Side-chain edits in a minibinder against a rhodanese-like domain

How does a small helical protein grip a surface where nonpolar side chains lie among charged ones? Covering the nonpolar groups releases water favorably, but covering a charge is costly unless it finds a partner. This is the problem posed by a site of helices and loops on the target, a bacterial rhodanese-like domain-containing protein. All structures here are computed, and every effect on binding is a prediction drawn from them, not a measurement.

Target sequence: MKDTTVKNIETVSTEELVIRLQQNPELQLWNVLTSEYYSNENIKGSRHVPLDQIGRELADKNLPRNTEIIVYCAGPECPQSGTAAQKLQALGYTNVKAYEGGLEEWEAAGHSIEKEKQQSAACH

Starting binder, 63 residues: SPEKMKEIFRDMYRFNLGDEPEEVAREAERLLDLAESNDAMWDKVFDFIYMEILKKRARKAAQ

Backbone model:
């Protein structure tokens, strides 16, 4: 199953991600951990968009097909970022990459991890 | 708005599945109608579209 669905998924290194975050203020950086595995932690500048809610996020934001999207999850052993990238690519998004190092490598490199509150879902 | 979201999902459907039989489009519309009153159904519309894309790919690979 994995082998037949993996197509041409481009990845980014930690250093490349730092550069992309700095250079593109429209970058969509998503923590795609499903709720079962989500620890309320995100890379600074990213959002939690669970793998099973990607469609809703795409529609809600009305994202163009060329939007730069980088997806990540817990670390190199977490398959959810690759799956998310495959789904996006299948749907015709042409500028999708996976940050396979995830929270683990980002934190090990000394970069900021933020704790997310669920304020955007409820009240103004 | 639900109306805007339905149109965005219709574009997603047309881009990927526009050449599929009418019954596939009818099922997508049924799920979109349900999603107007149930936010979780937007995720089901997406799942439906993605699974239909995978089915289409499998048919092409078998040819």

The binder meets the target with helices 1 and 3. Each edit changes a binder residue, and each design is compared with the current lead, initially the starting binder.

1. F15→V shrinks a helix 1 side chain that rests against target loop residues R65 and G92. The design ranks lower and is set aside. Its position on the target is uncertain, so no new contacts can be assigned, but valine probably falls short of the loop that the ring reaches.

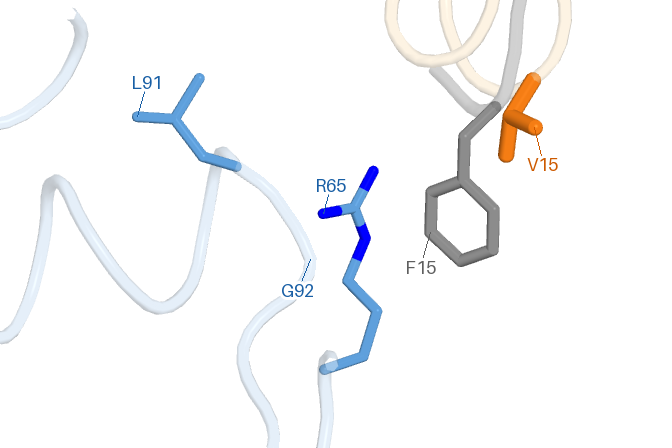
F15→V, with the old side chain in gray, the new one in orange, and target residues R65, L91 and G92 in blue. Throughout, dashed lines are the polar contacts of just the one model drawn; a bond that most other predictions lack is treated as absent in the text.

2. Y50→F removes the hydroxyl from a helix 3 ring that lies across target K87, A90 and L91. Computed binding goes down sharply, and no reliable complex emerges. The hydroxyl may suit the partly polar surroundings, although the starting model shows no hydrogen bond that would explain so large a loss.

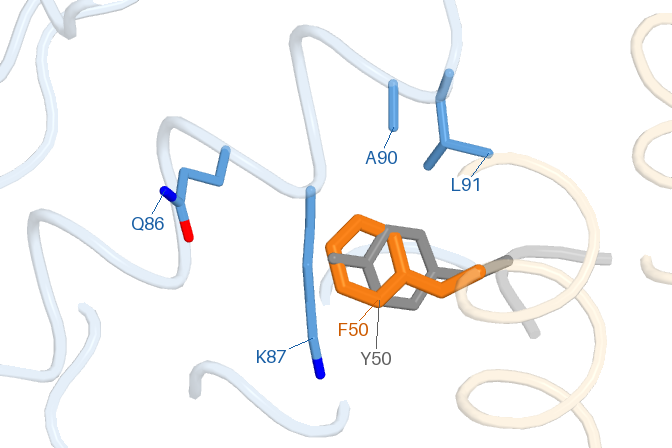
Y50→F beside target Q86, K87, A90 and L91.

3. F9→K puts a flexible, positively charged chain in place of a helix 1 ring that touches target A59. The design is far inferior by the score. Its placement is unresolved, but the methyl group of alanine offers nothing to a charge, and lysine likely covers it less well than phenylalanine.

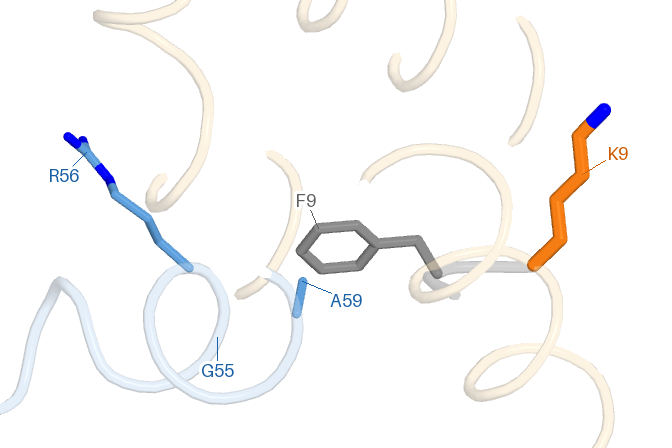
F9→K laid onto the earlier design's pose, with target G55, R56 and A59.

4. I53→V trims one carbon from a helix 3 residue touching target A90 and L91. The design ranks about the same, and the current lead stays. Valine reaches only A90, and binder F9, F46 and R57 lose contact with target A59, L91 and A90, respectively. Gains elsewhere may compensate: binder M12 meets target L58, and binder D39 forms a salt bridge and a backbone hydrogen bond with target R56.

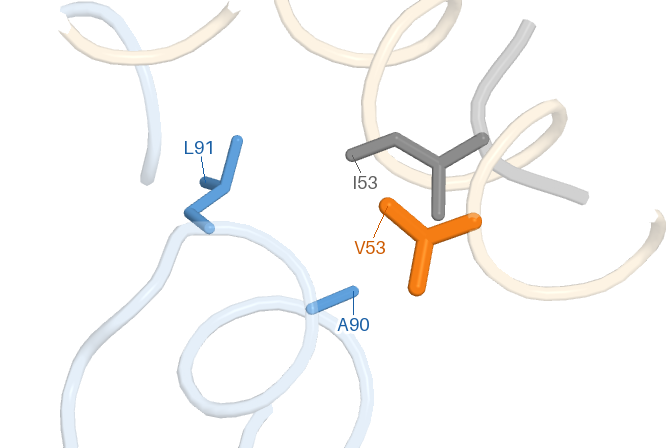
I53→V next to target A90 and L91.

5. K4→H changes a helix 1 lysine that has no lasting contact with the target. The design ranks worse and has no dependable bound arrangement. Contacts do not explain this, though histidine's weaker tendency to form a helix could contribute.

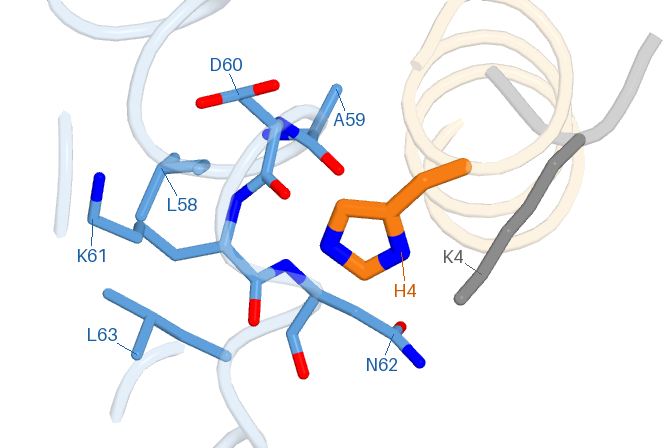
K4→H overlaid on the earlier design's pose, near target L58, A59, D60 and N62.

6. R57→N replaces a helix 3 arginine that touches target A90 and K7, close to the latter's positive charge. The edit is expected to reduce affinity, and the new contacts cannot be read with confidence. Any relief of repulsion seems outweighed by asparagine's shorter reach or its poorer fit in a helix.

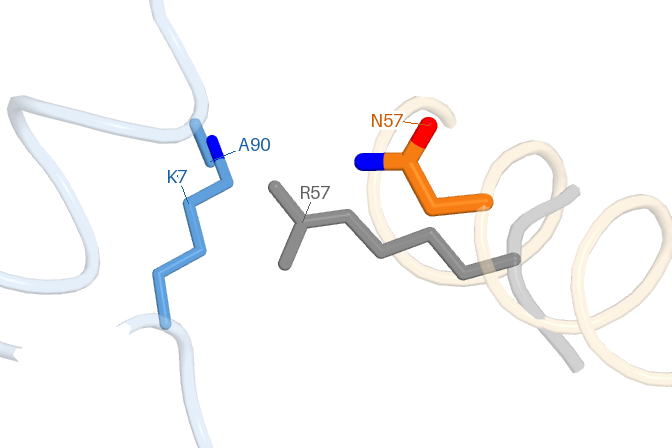
R57→N with target K7 and A90.

7. M12→V exchanges a long, pliable helix 1 side chain, in contact with target L91, for a short branched one. The design ranks much lower. Although the model leaves the complex unsettled, the result suggests that nonpolar character alone is insufficient and that methionine's length matters.

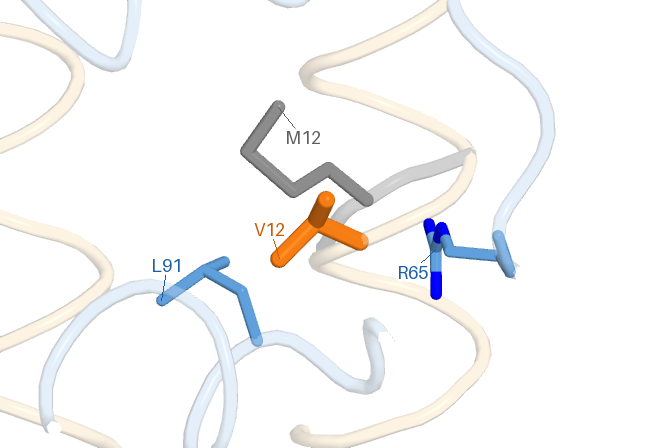
M12→V placed on the earlier design's pose, with target R65 and L91.

8. D43→H alters the helix 3 aspartate that touches target Q53 and forms a salt bridge with target R56. Computed binding goes down steeply, with no trustworthy docking geometry. Histidine lacks the negative charge that pairs with arginine, and its ring may also crowd the site.

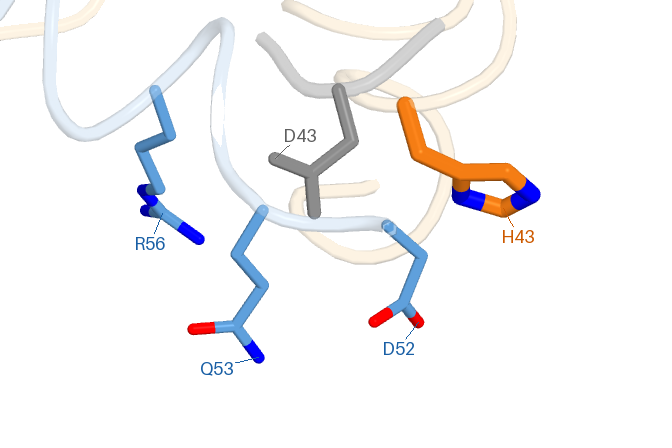
D43→H near target D52, Q53 and R56.

9. Y50→I substitutes a branched aliphatic chain for the ring spanning target K87, A90 and L91. This design ranks far worse, and its interface is undefined. Isoleucine presumably cannot cover the same stretch of target helix, and like phenylalanine it has no polar tip.

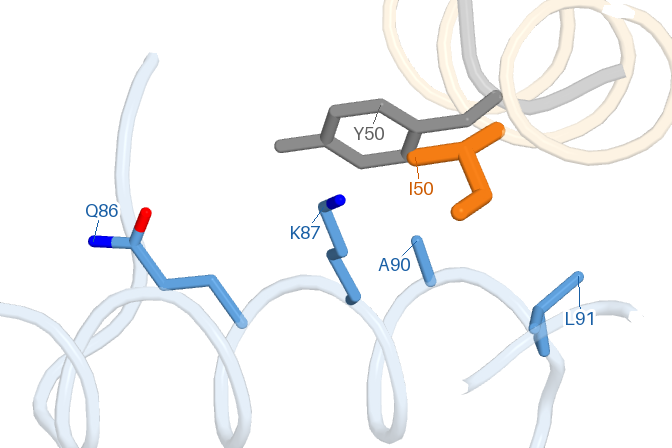
Y50→I alongside target Q86, K87, A90 and L91.

10. D43→N turns the carboxylate beside target Q53 and R56 into a neutral amide of similar size. The design is inferior by the score, though less so than the histidine variant. No firm contacts can be assigned, but a loss with shape nearly preserved points to the value of the charge.

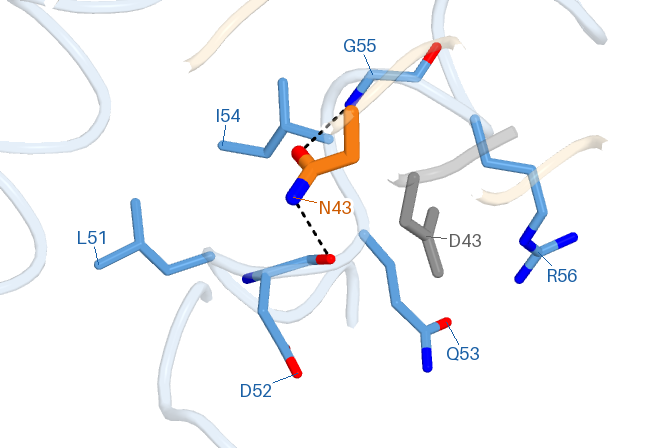
D43→N with target residues L51 through R56.

11. R57→W sets a bulky indole where arginine meets target K7 and A90. The edit is expected to reduce affinity greatly, and the binder cannot be placed reliably. Since asparagine also lowers the ranking, this position appears to prefer a long, flexible, charged chain despite the neighboring lysine.

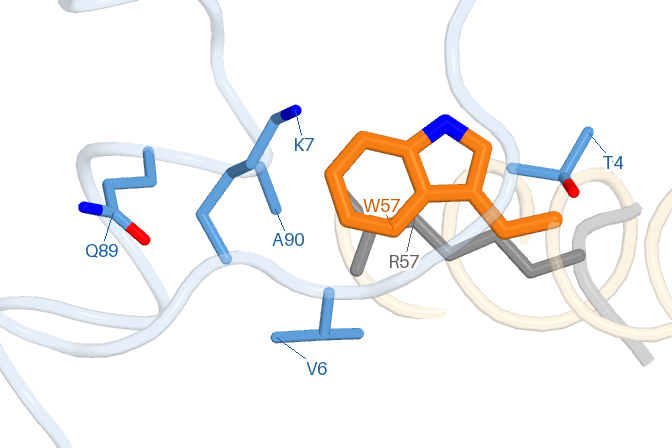
R57→W among target T4, V6, K7, Q89 and A90.

12. N16→V replaces a helix 1 asparagine that touches target L91 and hydrogen bonds to its backbone. The design ranks lower, with its bound orientation in doubt. Valine's side chain cannot make that bond, which would plausibly leave a target backbone group without a partner.

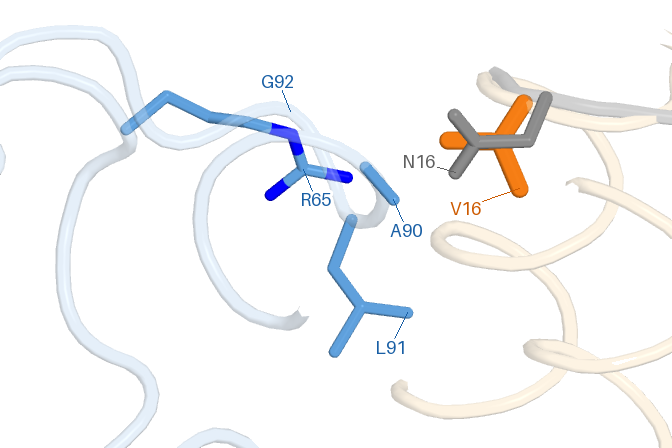
N16→V near target R65, A90, L91 and G92.

13. M12→E introduces a carboxylate where methionine meets target L91. Computed binding goes down by a wide margin, and no clear interface is predicted. Glutamate has much of the length that valine lacks, but burying its charge against leucine is probably costly. The position seems to need both reach and nonpolar character.

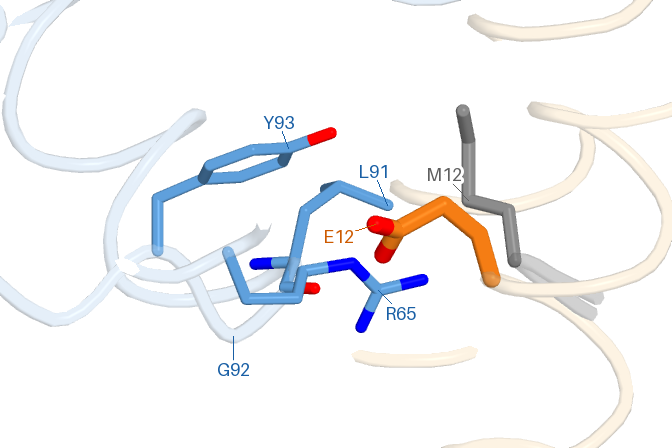
M12→E superimposed on the earlier design's pose, with target R65, L91, G92 and Y93.

14. W42→Y reduces the size of a helix 3 aromatic residue that only grazes target R56. The design ranks worse, so the starting binder is still the current lead. The variant's placement is uncertain, and so faint a contact explains little; tryptophan may instead help hold the binder's helices together.

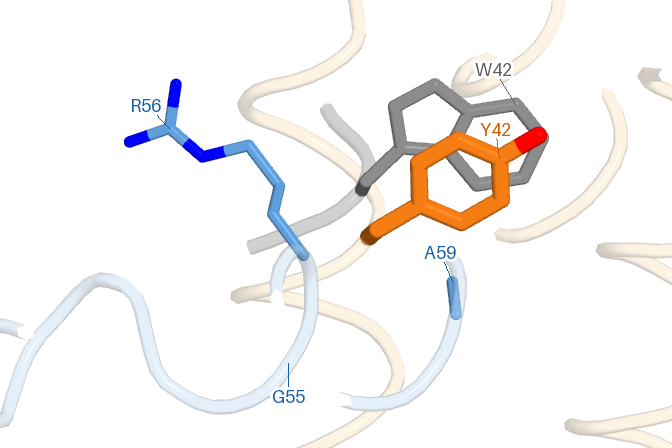
W42→Y beside target G55, R56 and A59.

15. I8→F puts an aromatic ring in place of a helix 1 isoleucine that touches target A59 and N62. The design ranks far higher and becomes the current lead. Phenylalanine retains both contacts and adds target L58, while binder D11 gains a salt bridge with target R65. The ring likely fills space that isoleucine leaves open, and may settle helix 1 so that the charges can pair.

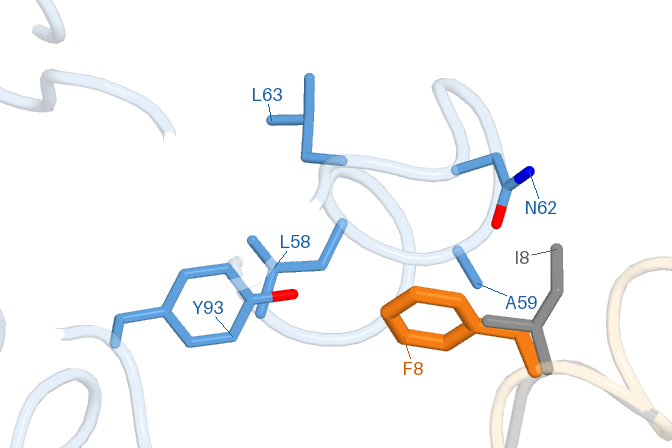
I8→F with target L58, A59, N62, L63 and Y93.

16. F9→L, made with F8 in place, swaps the ring now touching target G55 and A59 for a smaller aliphatic group. The design is far inferior by the score. Leucine makes no steady contact, and binder F8, N16 and F46 lose their packing against target N62, L91 and K87, respectively. New salt bridges from binder D39 and D47 to target R56 and K87 apparently cannot compensate. Together with the lysine variant, this suggests that the small target residues here are best covered by a broad ring.

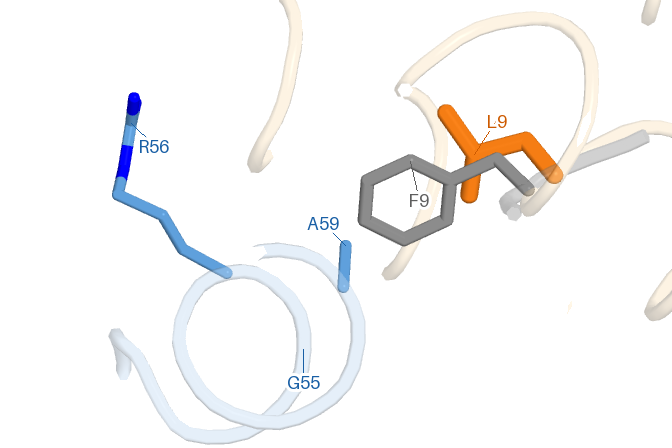
F9→L next to target G55, R56 and A59.

17. K60→E reverses a charge near the end of helix 3, where lysine has no persistent target contact. The edit is expected to enhance affinity and joins F8 in the current lead. Glutamate makes no steady contact either, so the interface offers no direct explanation. It may ease repulsion within the binder's positively charged tail, or between that tail and the target.

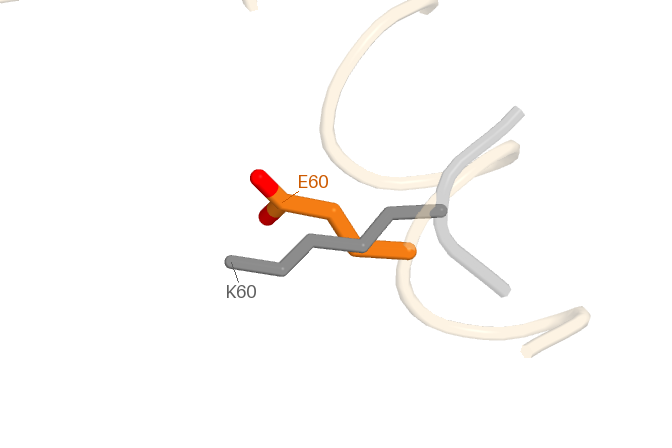
K60→E, with no target residue close enough to be drawn.

18. F46→I replaces a helix 3 ring that contacts target G55, K87 and L91. Computed binding goes down sharply, and F46 is retained. Isoleucine still meets G55 and L91 but misses K87. Binder N16 and Y50 also lose their packing against target L91, and binder D43 against target Q53, suggesting that the ring helps seat both helices.

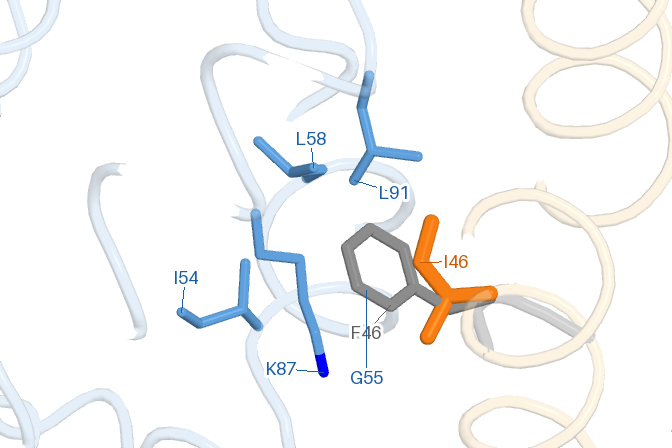
F46→I among target I54, G55, L58, K87 and L91.

19. Y50→F again removes the hydroxyl from the ring over target K87, A90 and L91, now in a binder carrying F8 and E60. The design ranks lower, and tyrosine stays. Phenylalanine keeps K87 and A90 but loses L91, while binder F46 picks up target I54. Losses in both backgrounds imply a role for the hydroxyl, perhaps in positioning the ring.

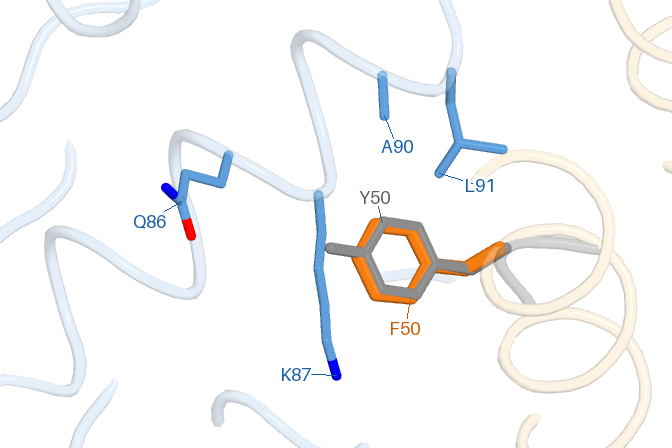
Y50→F shown with target Q86, K87, A90 and L91.

The best design overall is design 17, which carries I8→F + K60→E. It ranks far higher than the starting binder, and its interface is predicted with confidence.

Final sequence: SPEKMKEFFRDMYRFNLGDEPEEVAREAERLLDLAESNDAMWDKVFDFIYMEILKKRAREAAQ

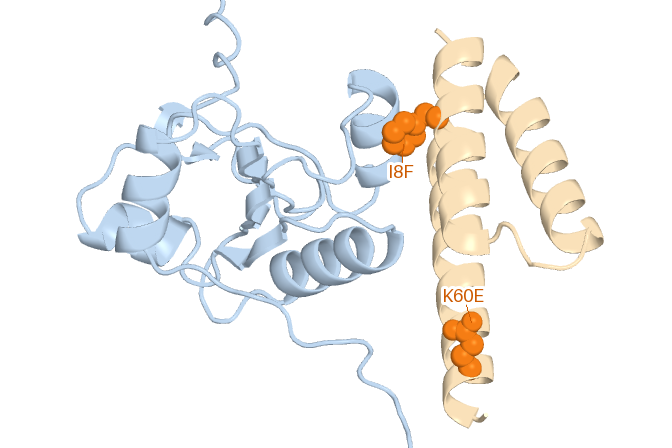
The whole final complex, with the target in pale blue, the binder in pale orange, and the changed side chains F8 and E60 as orange spheres.

The predictions favor a binder that covers two neighboring nonpolar patches with large side chains. Around target G55, L58 and A59, they favor aromatic rings at binder positions 8 and 9, with M5 alongside. Around target K87, A90 and L91, they favor the binder's long, nonpolar M12, aromatic F46 and Y50 with its hydroxyl, while position 53 accepts isoleucine or valine.

Bordering these patches, the preferred binder has the F15 ring and acidic D11 against target R65, acidic D43 paired with target R56, and an N16 amide bonded to the backbone of target L91. Binder K4, W42, R57 and E60 are also favored, for reasons the contacts leave unclear. The predictions argue against shrinking the interface rings, placing a charge at binder position 9 or 12, and removing the charge at 43 or the hydrogen bond at 16.